# Editing a nanobody against a DUF1330 protein

The target was a DUF1330 domain-containing protein from *Lichenicoccus roseus*. Its binding site spanned a helical face, a neighboring strand and a polar loop.

Target sequence: MMSAYLIFEFGVTDWEAYRSYSAQAGPLLVRAGAEIVAMSDNATVFEGSKPGVSAIVRFDSMEQASAFYHGDEYAPLRKLRLDATADHSCIAIPGFVMPAPP

Starting nanobody: QVQLQESGGGLVQAGGSLRLSCAASGSTFSNSDLGWYRQAPGKQRELVAAIMFERAKSYANSVKGRFTISRDNAANTVYLQMNSLKPEDTAVYYCNVLQWTRRAGAGDYWGQGTQVTVSS

This is the structural model for those sequences.
């Protein structure tokens, strides 16, 4: 079973809406079995530009990550997040397991 | 469980200053979003100032240039410095902490509020 990672990037434009989103999204992530691996609004930029919040959330599988993102419980929160933010993206990538040395 | 206690409110003449403090017990402010809200009689509660983790992010337009939010993680306290106060700043001011937690995912904690009254 291969883990999956949701990677969120966005700038907050409506703080009250974003805080409301966060208060509701946190419990939903825990119920979905997800883990917040990293989250910051102060990432160190080595290249490119990074205007706001970065978050990395781990799920047990790509299927679970997709089910969360498209699920009925997340749908209204997704709308709230998108309306409260700009320059946003959210991608899911599968976990990568380095081969063991011979 | 975080418990919040505001202080520093009171009566002040227009043009004056007040500094609100909000002290937390039961947990630290690490990985927490901090905010000050206010509610005047007959109005909805509104966000006054917010700081995410280490950085100030937002002020209501009506308070920009007059109010400053800050935090002291060692003292487990968030502050709101209010300068050039106006009668329309009269309200109950509430401290809010949104803290990310492993068990519940997020904890949303509110103080009981402190009254600020600005006389003309």
């Amino acid at each position: 079973m291969m883990s999956a990672y949701l990677i969120f990037e966005f700038g907050v434009t409506d703080w009250e809406a974003y805080r409301s989103y966060s208060a509701q999204a946190g419990p939903l992530l825990v119920r979905a079995g997800a883990e917040i691996v990293a989250m910051s609004d102060n990432a160190t930029v080595f290249e490119g530009s990074k205007p706001g919040v970065s978050a990395i959330v781990r799920f047990d599988s790509m299927e679970q990550a997709s089910a969360f993102y498209h699920g009925d419980e997340y749908a209204p929160l997704r709308k709230l997040r998108l309306d409260a933010t700009a320059d946003h993206s959210c991608i899911a990538i599968p976990g990568f397991v380095m081969p063991a040395p011979p | 469980q975080v418990q919040l206690q505001e202080s520093g409110g009171g009566l002040v003449q227009a043009g004056g200053s007040l500094r609100l403090s909000c002290a937390a017990s039961g947990s630290t402010f690490s990985n927490s979003d901090l905010g000050w809200y206010r509610q005047a009689p007959g109005k909805q509660r509104e966000l006054v100032a917010a700081i995410m983790f280490e950085r100030a992010k937002s002020y209501a337009n009506s308070v920009k240039g007059r109010f400053t939010i800050s935090r002291d993680n060692a003292a487990n306290t968030v502050y709101l410095q209010m300068n050039s106060l106006k009668p329309e700043d009269t309200a109950v001011y509430y401290c809010n902490v949104l803290q990310w937690t492993r068990r519940a995912g997020a904890g949303d904690y509110w103080g009981q509020g402190t009254q600020v009254t600005v006389s003309s």

Nothing was measured experimentally; all structures and binding effects were computational predictions. Numbering runs sequentially along each chain, not by an antibody scheme. Each round edited the working design, the best so far.

## Round 1: leucine 98 to arginine

Leu98, in the binder's CDR3 loop, lay against target Arg19, Ser22 and Ala23. With arginine, predicted binding weakened relative to the working design. No reliable pose emerged, perhaps because the new charge repelled target Arg19. Leucine stayed.

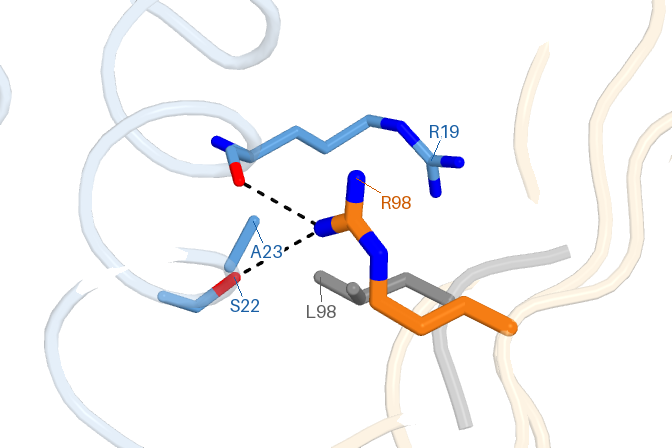
Leucine 98 (gray) to arginine (orange), with target Arg19, Ser22 and Ala23 (blue). In every panel, a dashed line is a polar contact in that particular model; the discussion ignores those that don't recur across predictions.

## Round 2: leucine 98 to serine, alanine 104 to leucine

While Leu98 rested on the helix, binder Ala104 grazed target Gly26, Pro27 and Val30. Carrying both edits, the binder formed a far weaker predicted interaction. Its placement became uncertain, and the pair was dropped. Losing leucine's packing could explain both results at position 98, although the second edit may have contributed.

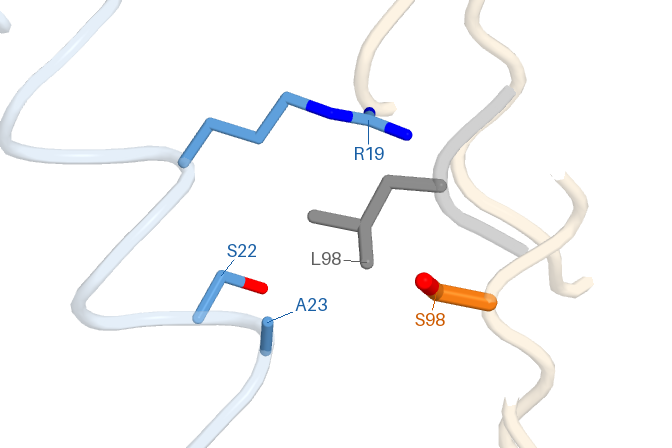
Leucine 98 to serine, with target Arg19, Ser22 and Ala23.

## Round 3: arginine 55 to glycine

Arg55, in CDR2, leaned on target Asn42. The modeled interface after the edit was plausibly more stable, and glycine was kept. It only brushed target Asp41, but binder Glu54 gained packing and a hydrogen bond with target Ser40. Glycine's flexibility may have let the loop settle.

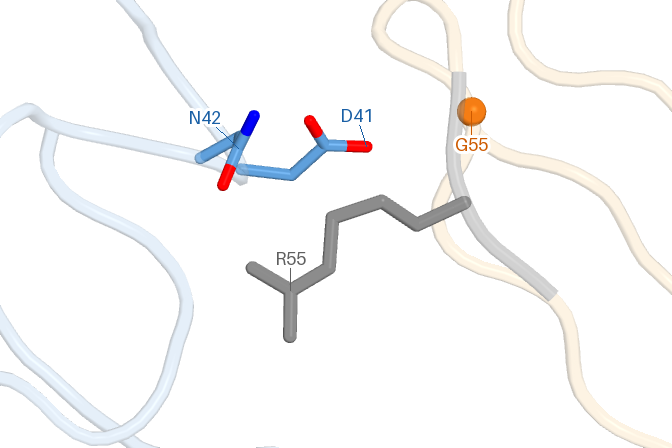
Arginine 55 to glycine, with target Asp41 and Asn42.

## Round 4: alanine 56 to serine, tryptophan 100 to phenylalanine, alanine 104 to proline, alanine 106 to valine

Binder Ala56 touched target Asp41, Trp100 covered target Ser22, Ile36 and Met39, and both CDR3 alanines skimmed the helix. In sum, this was a large predicted setback, and the set was discarded. Without a dependable pose, no single edit could be blamed.

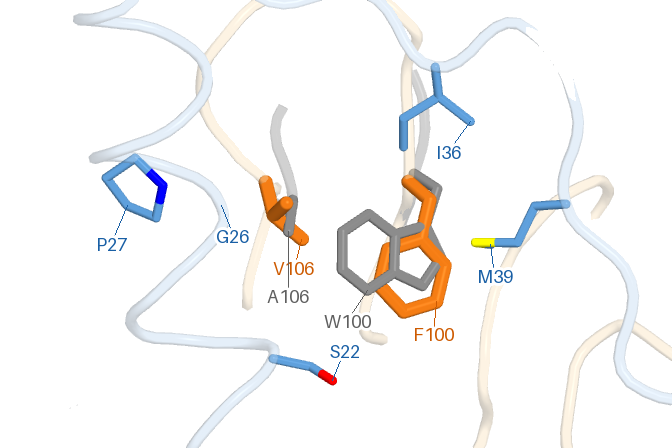
Tryptophan 100 to phenylalanine and alanine 106 to valine, overlaid on the earlier pose near target Ser22, Pro27 and Met39.

## Round 5: phenylalanine 53 to tryptophan, glycine 55 to glutamate, serine 58 to threonine, threonine 101 to asparagine

Binder Phe53 met target Met39 and Ser40, Gly55 bordered target Asp41, and Ser58 hydrogen-bonded to target Trp15; Thr101 had no lasting contact. According to the model, the edits likely diminished binding, so none stayed. Trp53 merely grazed target Met39, and Thr58 lacked the hydrogen bond. Either loss could have mattered.

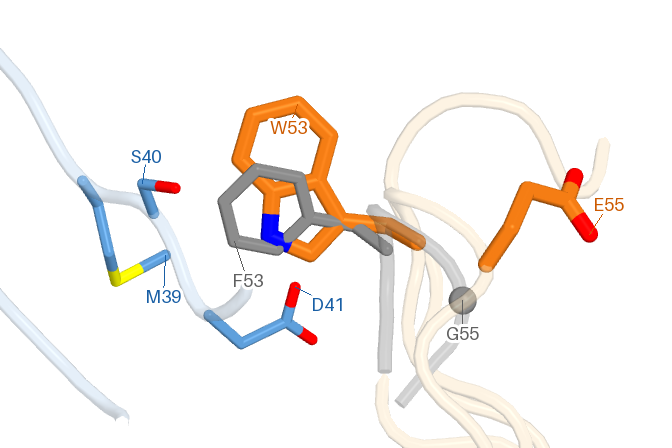
Phenylalanine 53 to tryptophan and glycine 55 to glutamate, with target Met39, Ser40 and Asp41.

## Round 6: aspartate 33 to leucine, alanine 56 to serine

Asp33, in CDR1, scarcely reached target Arg19, while Ala56 rested on target Asp41. The modeled complex suggested tighter binding, and both edits were kept. Leu33 packed against target Trp15 and Tyr18, Ser56 hydrogen-bonded to target Asp41, and binder Asp108 gained a salt bridge to target Arg19. Each edit seemed suited to its surroundings: a hydrocarbon against aromatic rings, a hydroxyl beside a carboxylate.

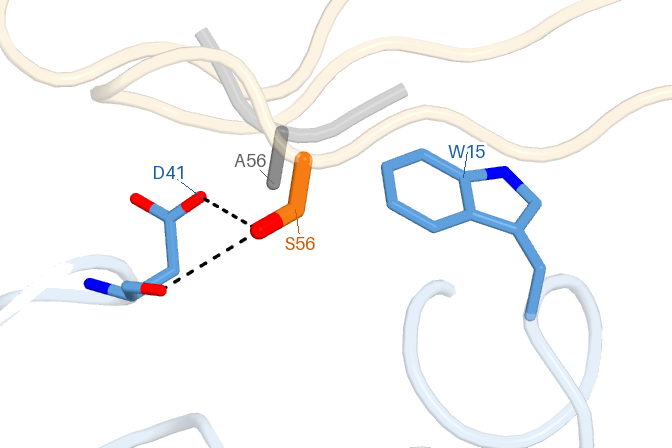
Alanine 56 to serine, with target Trp15 and Asp41.

## Round 7: leucine 33 to phenylalanine, alanine 50 to glycine, phenylalanine 53 to leucine, asparagine 96 to lysine

Binder Leu33 and Ala50 touched target Trp15, Phe53 covered target Met39, and Asn96 hydrogen-bonded to target Arg19. Predicted binding weakened sharply, leaving the working design unchanged. No convincing pose remained. Lysine near the target's positive Arg19 was one possible cause.

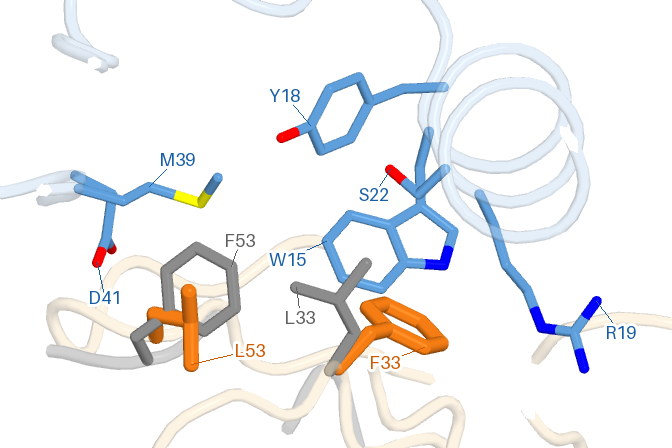
Leucine 33 to phenylalanine and phenylalanine 53 to leucine, overlaid on the earlier pose near target Trp15, Tyr18 and Met39.

## Round 8: leucine 34 to arginine, glycine 105 to alanine

Binder Leu34 brushed target Trp15, and Gly105 skimmed target Gly26, Pro27 and Val30. With these edits, the computed interaction was much weaker, and both were dropped. Arg34 found no steady partner, and binder Ala106 lost its packing on target Ala23. These modest changes did not explain so large a decline.

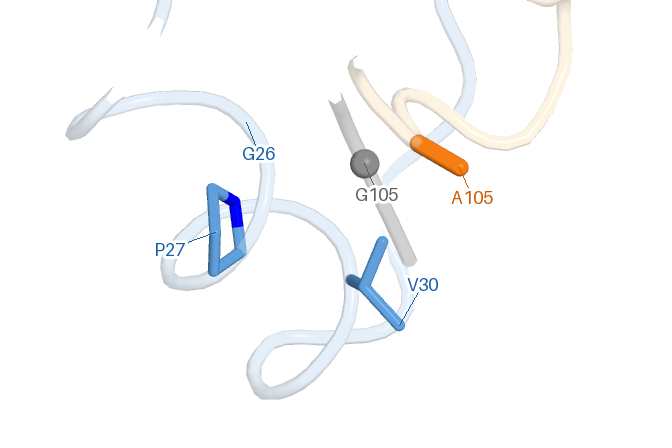
Glycine 105 to alanine, with target Gly26, Pro27 and Val30.

## Round 9: leucine 34 to glycine, glycine 55 to serine

Binder Leu34 and Gly55 lightly touched target Trp15 and Asp41, respectively. The modeled interface was plausibly about as stable as before, so the working design stood. Ser55 grazed target Asp41 and Asn42. New packing by binder Phe53 may have offset hydrogen bonds lost nearby.

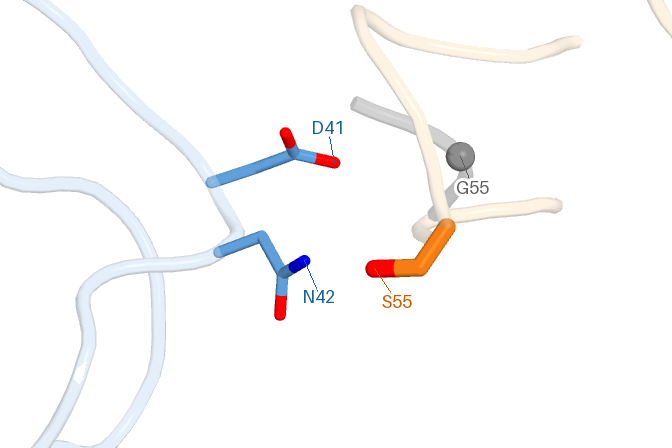
Glycine 55 to serine, with target Asp41 and Asn42.

## Round 10: alanine 106 to threonine

Binder Ala106 sat against target Ala23 and Pro27. The edit amounted to a predicted setback, and alanine stayed. Thr106 hydrogen-bonded to the backbone of target Ser22 and Ala23, but binder Leu33 lost its packing on target Trp15. The larger side chain may have shifted the binder, costing more than it gained.

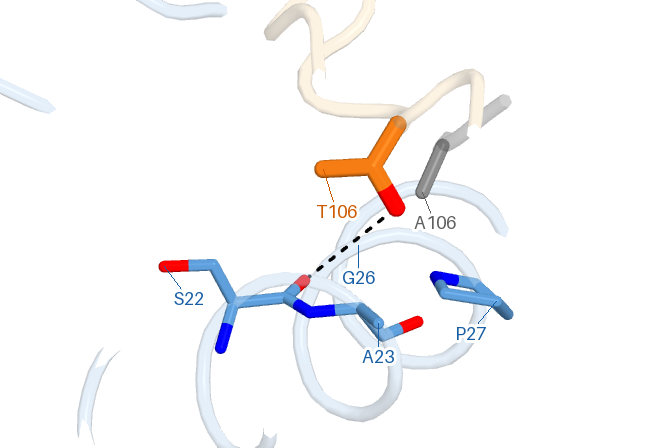
Alanine 106 to threonine, with target Ser22, Ala23, Gly26 and Pro27.

## Round 11: alanine 50 to leucine, asparagine 96 to arginine

Binder Ala50 adjoined target Trp15, and Asn96 hydrogen-bonded to target Arg19. By the model's account, binding likely diminished greatly, and neither edit stayed. The pose was unresolved. As in round 7, a positive residue at 96 may have repelled target Arg19, though crowding by Leu50 was also possible.

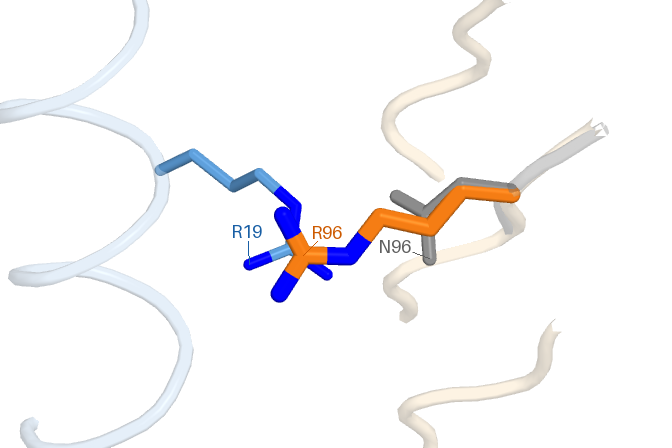
Asparagine 96 to arginine, overlaid on the earlier pose near target Arg19.

## Round 12: tryptophan 100 to phenylalanine

Binder Trp100 spanned helix and strand, touching target Ser22, Gly26, Ile36 and Met39. The modeled complex pointed to tighter binding, and phenylalanine was adopted. It retained these contacts except Gly26, so the smaller ring perhaps fitted more comfortably. Round 4's setback therefore probably arose from its other edits or their context.

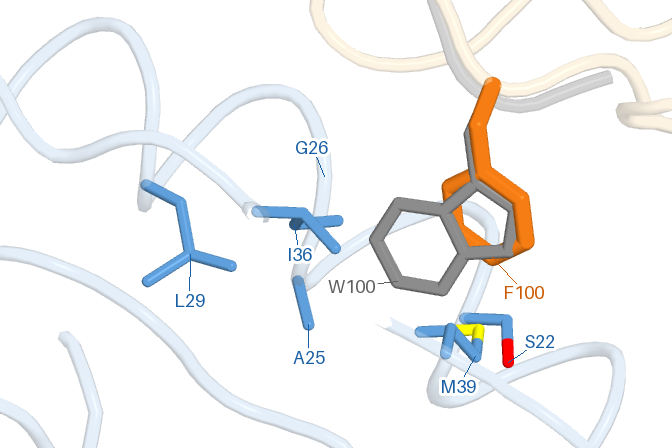
Tryptophan 100 to phenylalanine, with target Ser22, Gly26, Ile36 and Met39.

## Round 13: alanine 106 to threonine

With Phe100 in place, binder Ala106 still rested on target Ala23 and Pro27. Predicted binding weakened greatly, and alanine again stayed. Thr106 only skimmed the helix, while CDR2 lost hydrogen bonds to target Asp41 and Asn42. Both attempts suggested that a branched side chain here disturbed distant contacts.

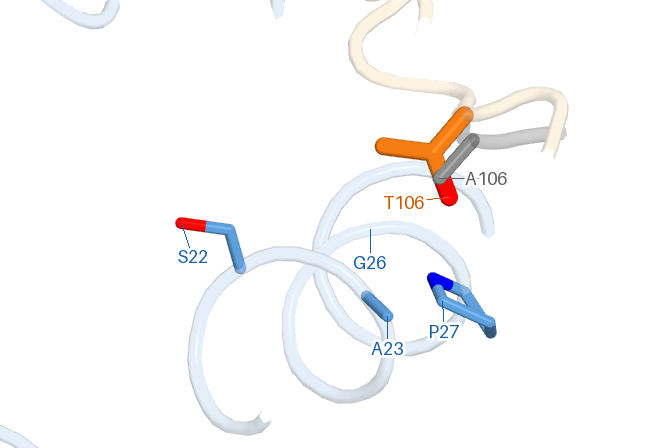
Alanine 106 to threonine, with target Ser22, Ala23, Gly26 and Pro27.

## Round 14: phenylalanine 29 to isoleucine, methionine 52 to glycine, phenylalanine 53 to leucine, lysine 57 to threonine

Binder Met52 contacted target Trp15, Tyr18, Asp41 and Val53. Binder Phe53 touched target Met39 and hydrogen-bonded through its backbone to target Asp41; binder Phe29 and Lys57 lacked steady contacts. Carrying these edits, the binder formed a stronger predicted interaction, and all were kept.

Leu53 preserved phenylalanine's contacts, Gly52 made only glancing ones, and framework Tyr37 gained a hydrogen bond to target Glu16. Removing methionine's bulk may have reseated the binder, but no edit was tested alone.

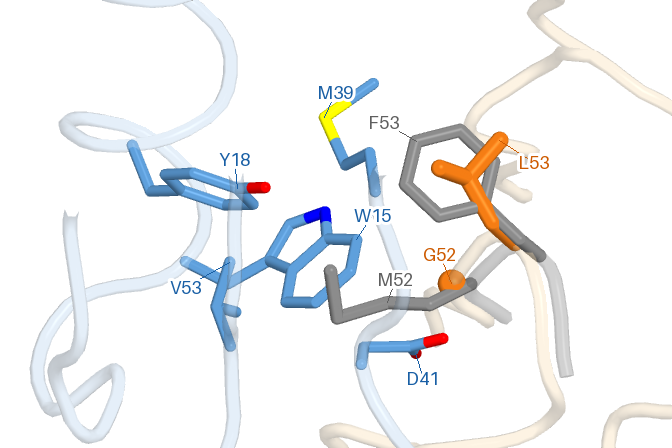
Methionine 52 to glycine and phenylalanine 53 to leucine, with target Trp15, Tyr18, Met39 and Asp41.

## Round 15: glycine 52 to serine, serine 58 to glycine

Binder Gly52 grazed target Trp15 and Asp41, and Ser58 packed against that tryptophan. Afterward, the modeled interface was plausibly less stable, and the pair was discarded. Ser52 hydrogen-bonded to target Asp41, but binder Leu53 lost its hold on target Met39 and Asp41, and Gly58 scarcely reached the tryptophan. The losses apparently outweighed the gains.

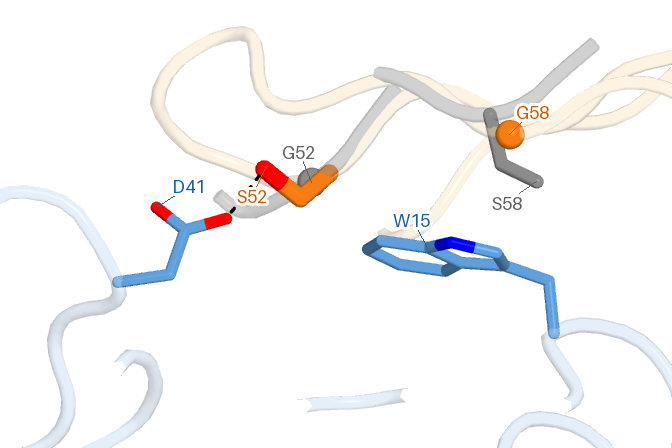
Glycine 52 to serine and serine 58 to glycine, with target Trp15 and Asp41.

## Round 16: serine 30 to isoleucine, leucine 33 to asparagine

Binder Ser30 had no steady partner, while Leu33 lay against target Trp15 and Tyr18. Overall, the pair was a predicted improvement and was kept. Ile30 made no lasting contact, Asn33 still packed against target Trp15, and binder Leu53 gained packing on target Ser40. The contacts offered no clear explanation.

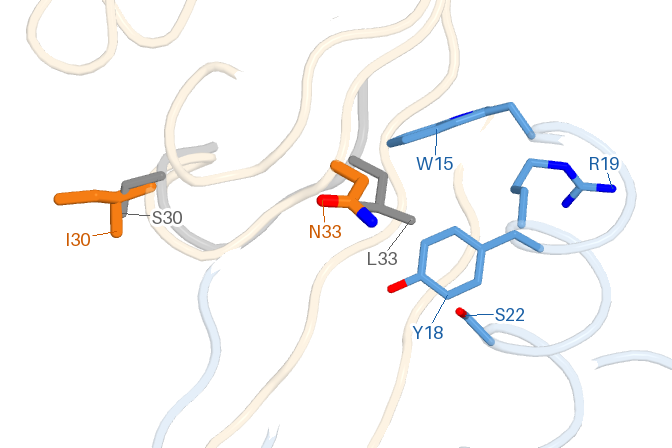
Leucine 33 to asparagine and serine 30 to isoleucine, with target Trp15, Tyr18, Arg19 and Ser22.

## The resulting design

The round 16 design was the best overall, with a confidently modeled interface and far better predicted binding than the start. It carried Ile29, Ile30, Asn33, Gly52, Leu53, Gly55, Ser56, Thr57 and Phe100.

Final sequence: QVQLQESGGGLVQAGGSLRLSCAASGSTIINSNLGWYRQAPGKQRELVAAIGLEGSTSYANSVKGRFTISRDNAANTVYLQMNSLKPEDTAVYYCNVLQFTRRAGAGDYWGQGTQVTVSS

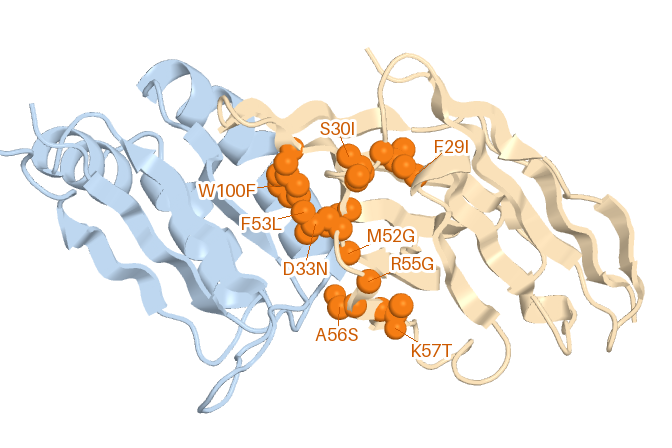
The final complex, with the target pale blue, the binder pale orange and changed side chains as orange spheres.

## What this target wants

In CDR3, the predictions favored moderately sized hydrophobic residues: Leu98 against target Ser22 and Ala23, and Phe100 against target Ile36 and Met39. Charged partners bordered them, with binder Arg102 pairing with target Glu35 and binder Asp108 with target Arg19.

In CDR2, they favored leucine at 53 against target Met39, glycines at 52 and 55, and hydrogen bonds from Glu54 and Ser56 to the target's Ser40–Asn42 stretch. Binder Asn33, Leu47 and Ala50 packed around target Trp15, while binder Tyr37 offered a hydrogen bond to target Glu16.

They disfavored arginine at binder position 98, threonine at 106 and, less certainly because other edits came along, positive charge at 96. New hydrogen bonds did not ensure better predicted binding when packing elsewhere was lost.